The target is the quinol monooxygenase YgiN from Hyphomicrobiales.

Target sequence: MIIVTGHLRVAPDAIEALRPAAKRTLEATRQEKGCILYAFAEDLIDPGLIRIVERWEDWPSLEAHGKAPHMDAWRADLKNVEIIDREVIAHGAGEERIL

Starting nanobody (both chains are numbered sequentially, without an antibody scheme): EVQLVESGGGLVQAGGSLRLFCAASGFTFDDYGLAWLRQAPGKRREWVADITSDGIADYADSVKDRFTISRDNAKNTVSLQMNSLKPEDTAIYFCARVNPFAYDLPFGHVNAYDYWGQGTQVTVSS

Predicted starting complex, target first:
């Protein structure tokens, strides 16, 4: 299992403009083979900070995700906003414990 | 080994035309988006055009209606037809492959690409 965590930071007033594109991307990605979890979330206290959480079955599934046509559409939609800051990191999952 | 090799650059007078080519090898060409970027002397590398794996093209405003990006999946090539050239189009032109793992970066961002060609010089004289 692959875990992806990260963030995109945009201007606080740009989130509403990005929301329709984000919704389309989320809905299409959740239908992909090997997608376990795919979520964008606004940070509760940091306006313009979008948290990213993903889980994928394996590295090939994550690579196929990046090649998908709906991800090319997302890359195009991101041209319409300034990304102030970005960090997205993928890890191979270790031991899983229910908390 | 992934390789991208640009060709077709040269010296041309303003108002003239050039066609650039990028020969790709070492990967499944049909699965990737490709782009042209350029770097003028003393400036940052800027996005010119991209084409998705399924053939959808987009252009920077500065070159729209003058430049055409196309791909030939049978020959593993991407090309840039440049018409009505201006002195401000003078730059080194680079072919680049879209990085599938950089899916949260817009097209045009330099980190959106994982492999680059060596570049080909285009010089437009007034």

All structures and mutational effects described here come from computation, and none has been measured in the laboratory.

The variant P100F/P106L/F107L, in the binder's CDR3, is predicted to weaken binding greatly. In the starting design, P100 rests against target E63, G66 and K67, P106 against target L78, K79 and I83, and F107 along the target helix from D72 to K79. The variant cannot be placed reliably on the target. Replacing two prolines may loosen the loop, but this cannot be separated from the loss of the aromatic ring.

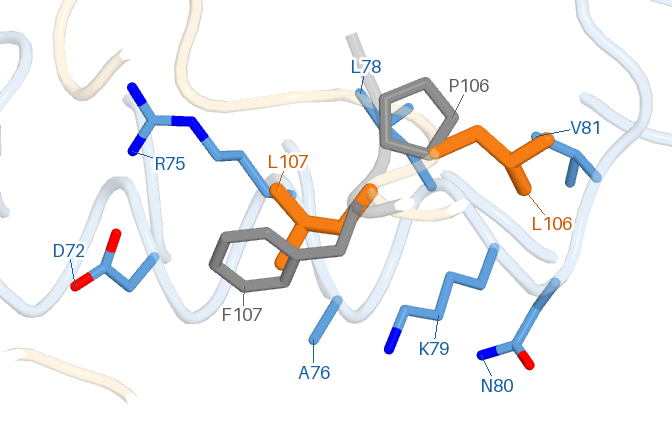
F107L and P106L laid onto the earlier design's pose, with old side chains in gray, new ones in orange and target residues, including R75, L78 and K79, in blue. The close-ups each come from a single predicted structure, whose polar contacts are dashed; the text goes by what most predictions agree on, which may be fewer bonds.

F101N causes a large predicted loss of binding. Binder F101 lies against target L62 and E63, whereas asparagine leaves both and only grazes target R86. A small polar amide probably cannot replace the nonpolar surface that the ring offers this helix.

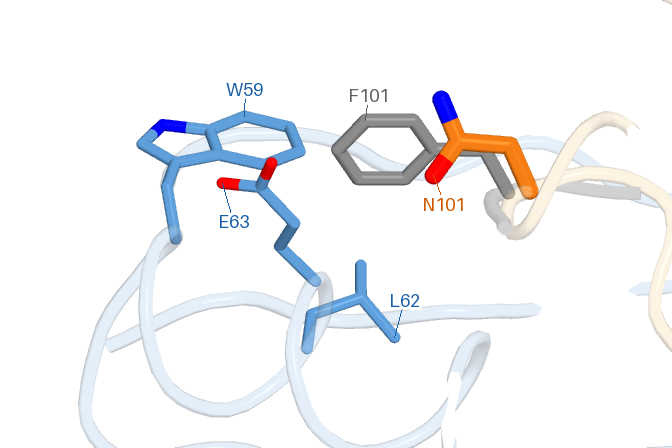
F101N beside target W59, L62 and E63.

With G33Y/T52Q/H109N, binding is expected to be much weaker. Of these binder positions, only T52 has a steady contact, with target D72, and the variant has no dependable binding geometry. A ring in place of glycine might crowd the loops, but the contacts do not identify a cause.

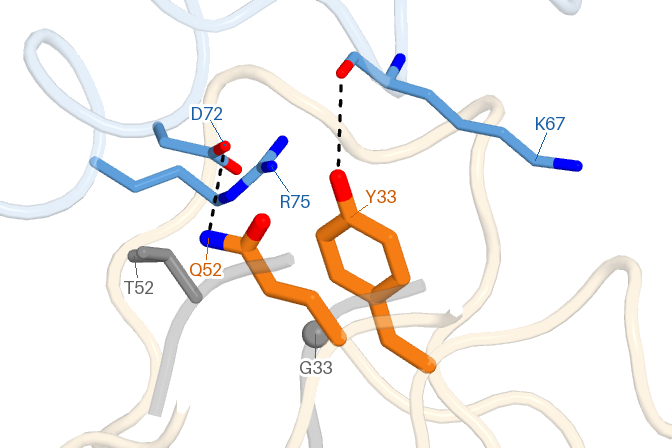
G33Y and T52Q with target K67, D72 and R75.

D31Q/Y103T is predicted to strengthen binding and becomes the parent sequence, on which subsequent mutations are made and judged. In CDR1, Q31 replaces a salt bridge to target K67 with a hydrogen bond. Binder T103 still touches target M71 but gives up the tyrosine's contacts with E54, L62, H65 and G66. Meanwhile, binder A102 and D104 gain backbone hydrogen bonds to target R75 and R86, respectively. The loop may settle in a way that offsets the missing ring, although neither mutation can be credited alone.

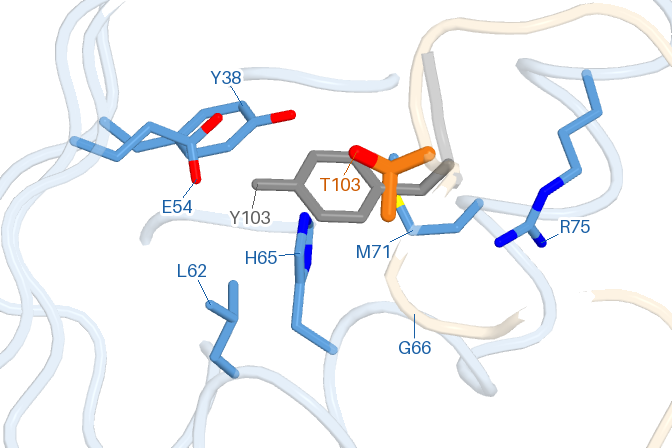
Y103T among target E54, L62, H65, G66 and M71.

Q31M/T103F sharply weakens predicted binding. The parent's Q31 hydrogen-bonds to target K67 and its T103 touches target M71, but no trustworthy complex emerges for the variant. Both mutations remove polar groups, which may matter at either site.

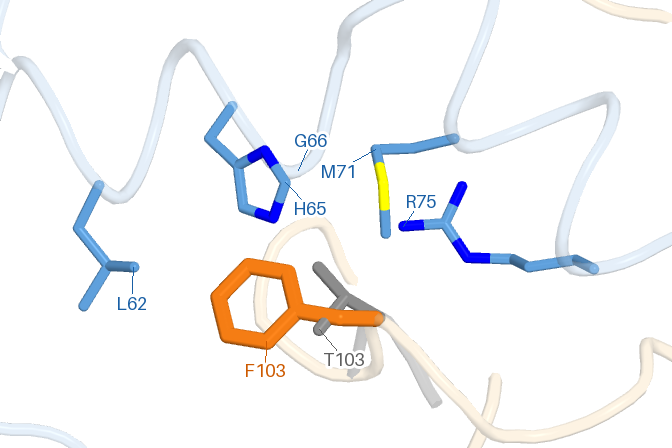
T103F near target L62, H65 and M71.

For V98F, the prediction is weaker binding. Binder V98 sits against target R75, while phenylalanine finds no steady partner. The backbone hydrogen bonds from binder N99 to target R75 and from binder D104 to target R86 also disappear, suggesting that extra bulk at the base of CDR3 displaces residues farther along the loop.

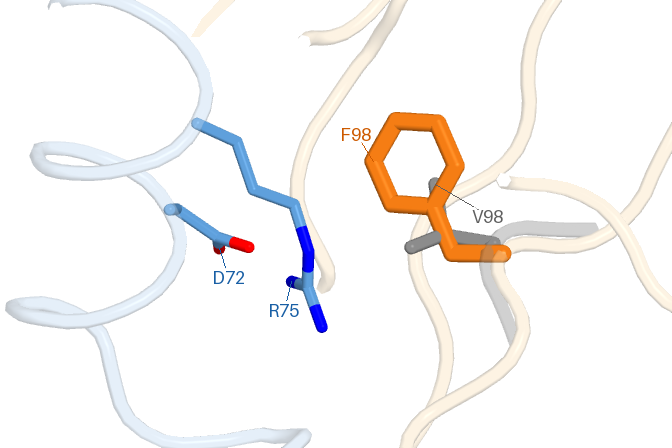
V98F with target D72 and R75.

L105D/F107V is predicted to weaken binding substantially. Binder D105 stays against target R86 and adds a salt bridge to it. V107 keeps the backbone hydrogen bond with target R75 but no longer reaches D72 or K79. Target K79 also loses its contacts with binder D50 and P106, and target R75 its contact with binder V98. The new charge pair apparently does not make up for the thinner coverage of this helix.

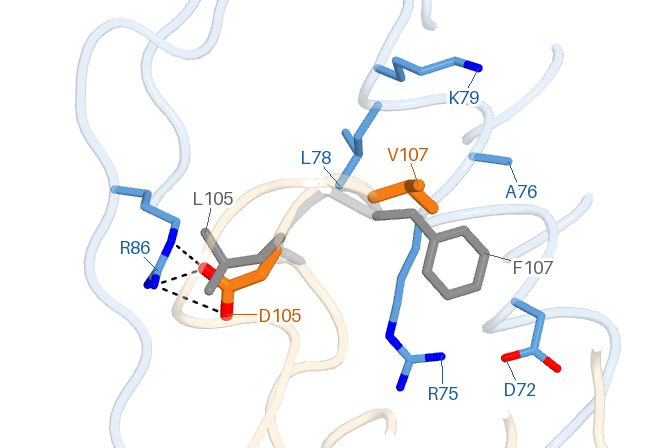
F107V and L105D with target D72, R75, K79 and R86.

Computed binding falls steeply with L105D/P106L. In the parent sequence, L105 leans on target R86 and P106 on target L78, K79 and I83, while the variant's position on the target is uncertain. Both the loss of nonpolar surface and the loss of proline's backbone restraint could contribute.

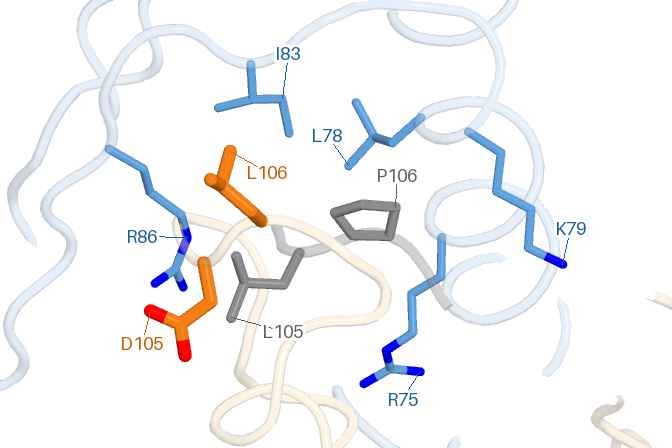
L105D and P106L laid onto the earlier design's pose, near target L78, K79, I83 and R86.

Q31D/D58Y/T103Y strengthens predicted binding and is adopted as the parent sequence. Two of its mutations restore starting residues: D31 touches target K67, and Y103 again hydrogen-bonds to target E54 while fitting against L62, H65, G66 and M71. In CDR2, Y58 exchanges a salt bridge with target K79 for contact with target A76, and the bridge from binder D50 to K79 is lost too. Because this sequence differs from the start only by D58Y, that mutation accounts for the net predicted gain over the starting design. Covering a small nonpolar side chain may be worth more here than charge pairs that compete with water.

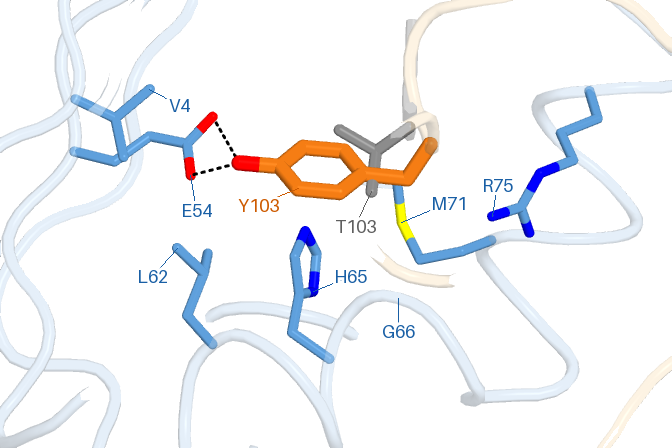
T103Y among target E54, L62, H65, G66 and M71.

P106L/F107Y is expected to weaken binding severely. Binder P106 normally meets target L78 and K79, and F107 lies over target D72, R75 and A76. The variant yields no reliable bound arrangement, so the effect of the added hydroxyl cannot be distinguished from that of removing the proline.

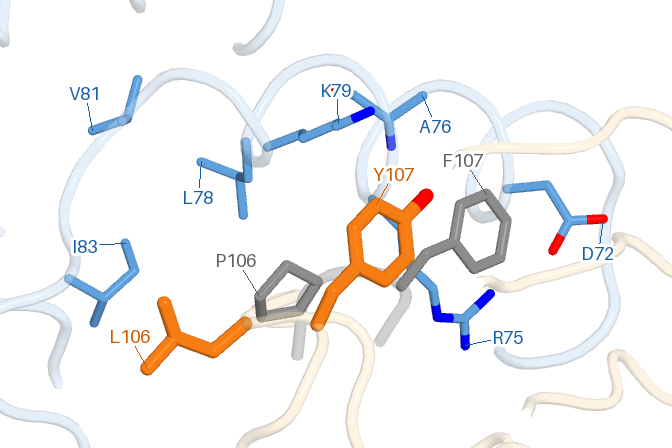
F107Y and P106L along target D72, R75, A76, L78 and K79.

On its own, L105D is predicted to weaken binding greatly. Leucine rests against target R86, and with aspartate the binder has no well-defined placement. Although an acid looks like a natural partner for arginine, this site seems to prefer a nonpolar neighbor, perhaps because shielding a carboxylate from water is costly. This mutation may also explain much of the predicted loss in the earlier variants containing it.

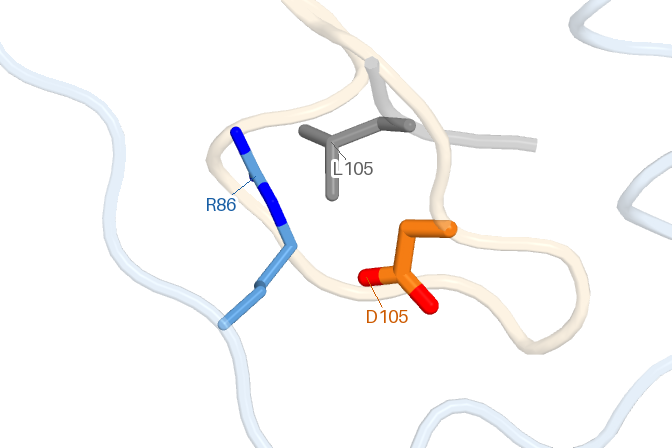
L105D beside target R86.

V98R/F107I leaves modelled binding far weaker. Binder R98 forms a salt bridge with target D72 but also brings its positive charge close to target R75. I107 keeps the backbone hydrogen bond with R75 and loses the ring's contact with D72. Elsewhere, a backbone hydrogen bond to R75 shifts from binder N99 to P100, and binder P100 and Y103 fit less closely against target E63 and E54, respectively. Charge repulsion and the smaller side chain at 107 are both plausible causes.

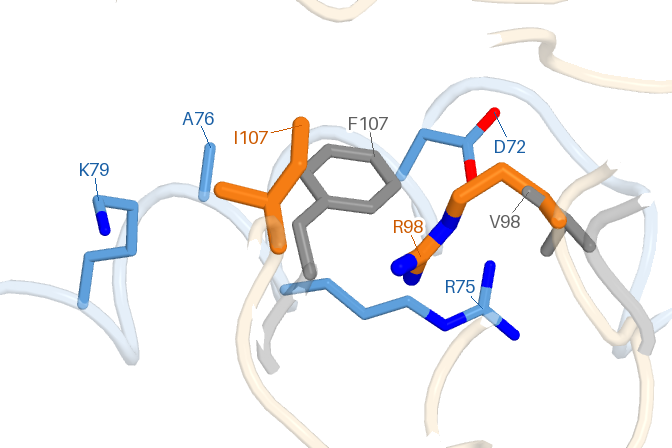
F107I and V98R with target D72, R75, A76 and K79.

D104F is predicted to strengthen binding and is carried into the parent sequence. The binder's aspartate hydrogen-bonds to target W74 but sits near the like charge of target E54. Phenylalanine instead nestles among target L8, F40, I52, W74 and V88, a hydrophobic pocket formed largely by strand residues, and makes a backbone hydrogen bond to target R86. Binder P100 and Y103 gain backbone hydrogen bonds to target R75 and W74, respectively, although Y103 loses contact with target G66. The benefit probably comes from filling the pocket while removing a repulsive charge.

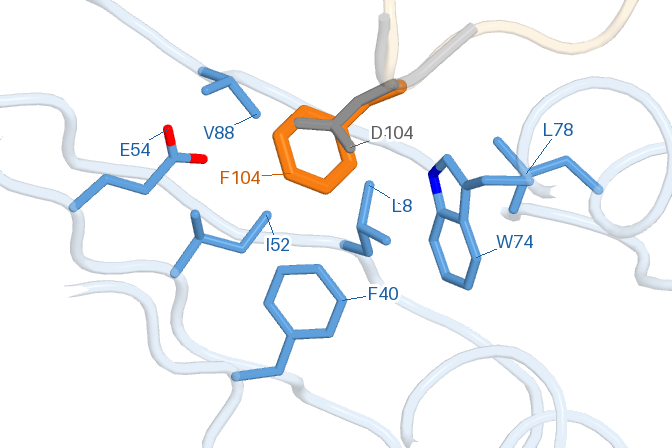
D104F among target L8, F40, I52, E54, W74 and V88.

Much weaker binding is predicted for Y32F/F107N. Binder Y32 touches and hydrogen-bonds to target K67, while F107 covers target D72, R75 and A76. The mutations remove the hydroxyl from the first and the ring from the second, and the resulting complex is too uncertain to show which loss matters more.

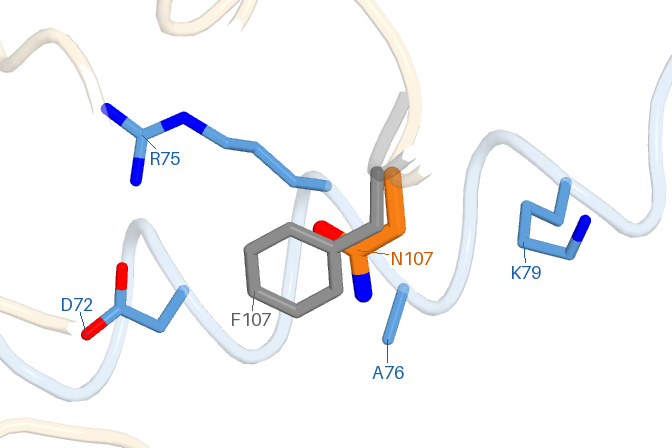
F107N beside target D72, R75, A76 and K79.

F104D/L105I markedly weakens computed binding. Binder D104 recovers its hydrogen bond to target W74 and still touches L8, but leaves F40, I52 and V88 uncovered. I105 maintains contact with target R86. Binder A102 and Y103 gain interactions, whereas D31, P100 and F101 lose theirs with target K67, E63 and L62, respectively. Emptying the pocket is the likely main cause, though a cost from the branched isoleucine is not excluded.

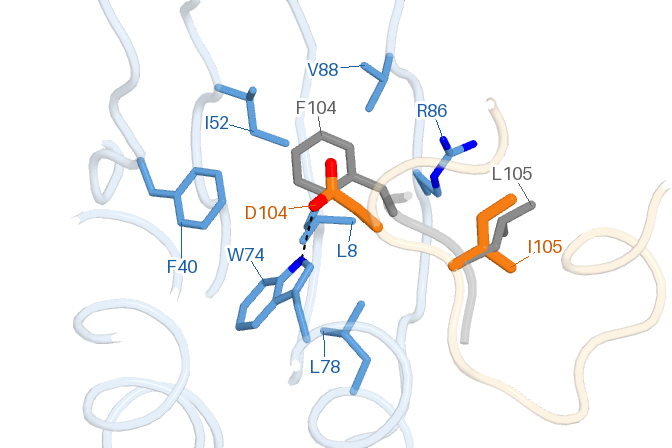
F104D and L105I with target L8, F40, I52, W74, R86 and V88.

H109S leaves predicted binding essentially unchanged and is not retained. Binder H109 only brushes target R86, and serine makes no lasting contact, consistent with a position at the margin of the interface.

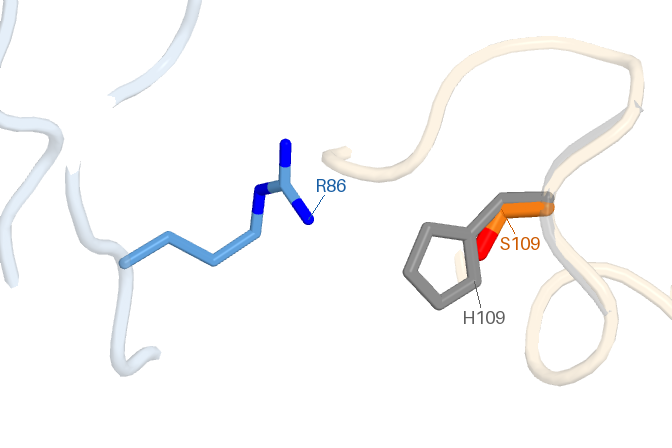
H109S near target R86.

With L105R/F107D, predicted binding drops sharply. The parent's L105 and F107 present nonpolar surfaces to target R86 and to the helix around target R75, and the variant finds no convincing placement. Arginine could repel R86, and aspartate could be unfavorable near target D72, but neither effect is isolated.

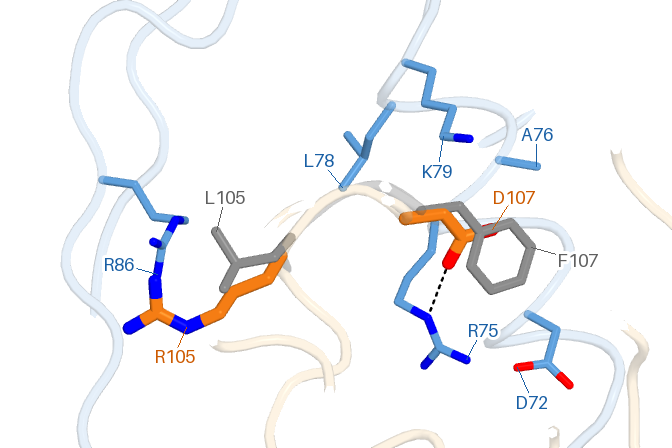
F107D and L105R with target D72, R75, K79 and R86.

Y58Q/P100L/F107S is predicted to weaken binding by a wide margin. It replaces the binder side chains that meet target A76 (Y58), target E63, G66 and K67 (P100), and target D72, R75 and A76 (F107). No dependable complex is obtained, so the loss cannot be apportioned among the mutations.

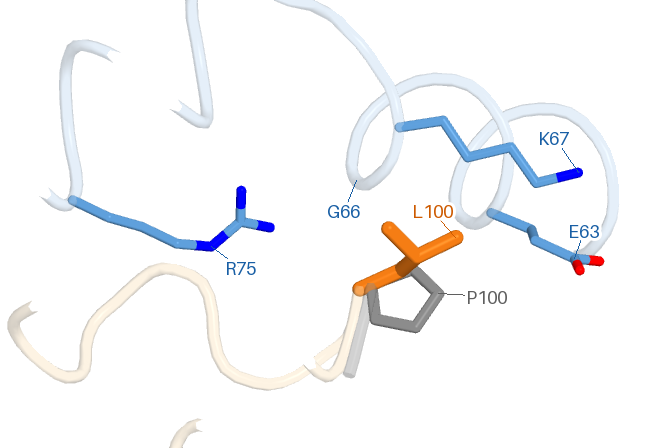
P100L beside target E63, G66, K67 and R75.

The best design overall carries D58Y/D104F relative to the start. It is predicted to bind far more strongly than the starting nanobody, and its interface is modelled with confidence.

Final sequence: EVQLVESGGGLVQAGGSLRLFCAASGFTFDDYGLAWLRQAPGKRREWVADITSDGIAYYADSVKDRFTISRDNAKNTVSLQMNSLKPEDTAIYFCARVNPFAYFLPFGHVNAYDYWGQGTQVTVSS

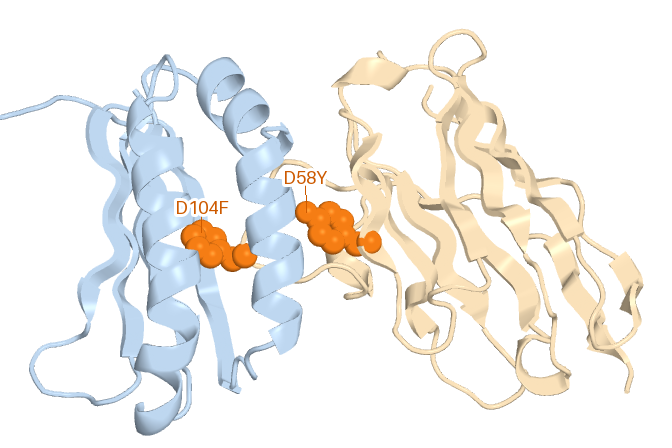
The whole final complex, with the target in pale blue, the binder in pale orange and the side chains of D58Y/D104F as orange spheres.

Against YgiN, the predictions favor a largely nonpolar CDR3 held by backbone hydrogen bonds to target W74, R75, K79 and R86. Single mutations give the clearest support for an aromatic ring at binder position 104, in the pocket of target L8, F40, I52, W74 and V88, another at 101 against target L62 and E63, leucine at 105 beside target R86, and a compact valine at 98 beside target R75. Outside this loop, tyrosine at 58 over target A76 is preferred to aspartate, and binder D31 and Y32 meet target K67.

Binder P100, P106 and F107 also appear worth keeping: every variant replacing one is predicted to bind much more weakly, although none is changed alone. Binder Y103 offers both a ring and a hydrogen bond to target E54, yet threonine is accommodated there alongside Q31, and position 109 tolerates serine. The predictions disfavor aspartate at 104 or 105, a small polar residue at 101 and added bulk at 98. They also argue against trading nonpolar contact for a salt bridge simply because a charged target residue lies nearby.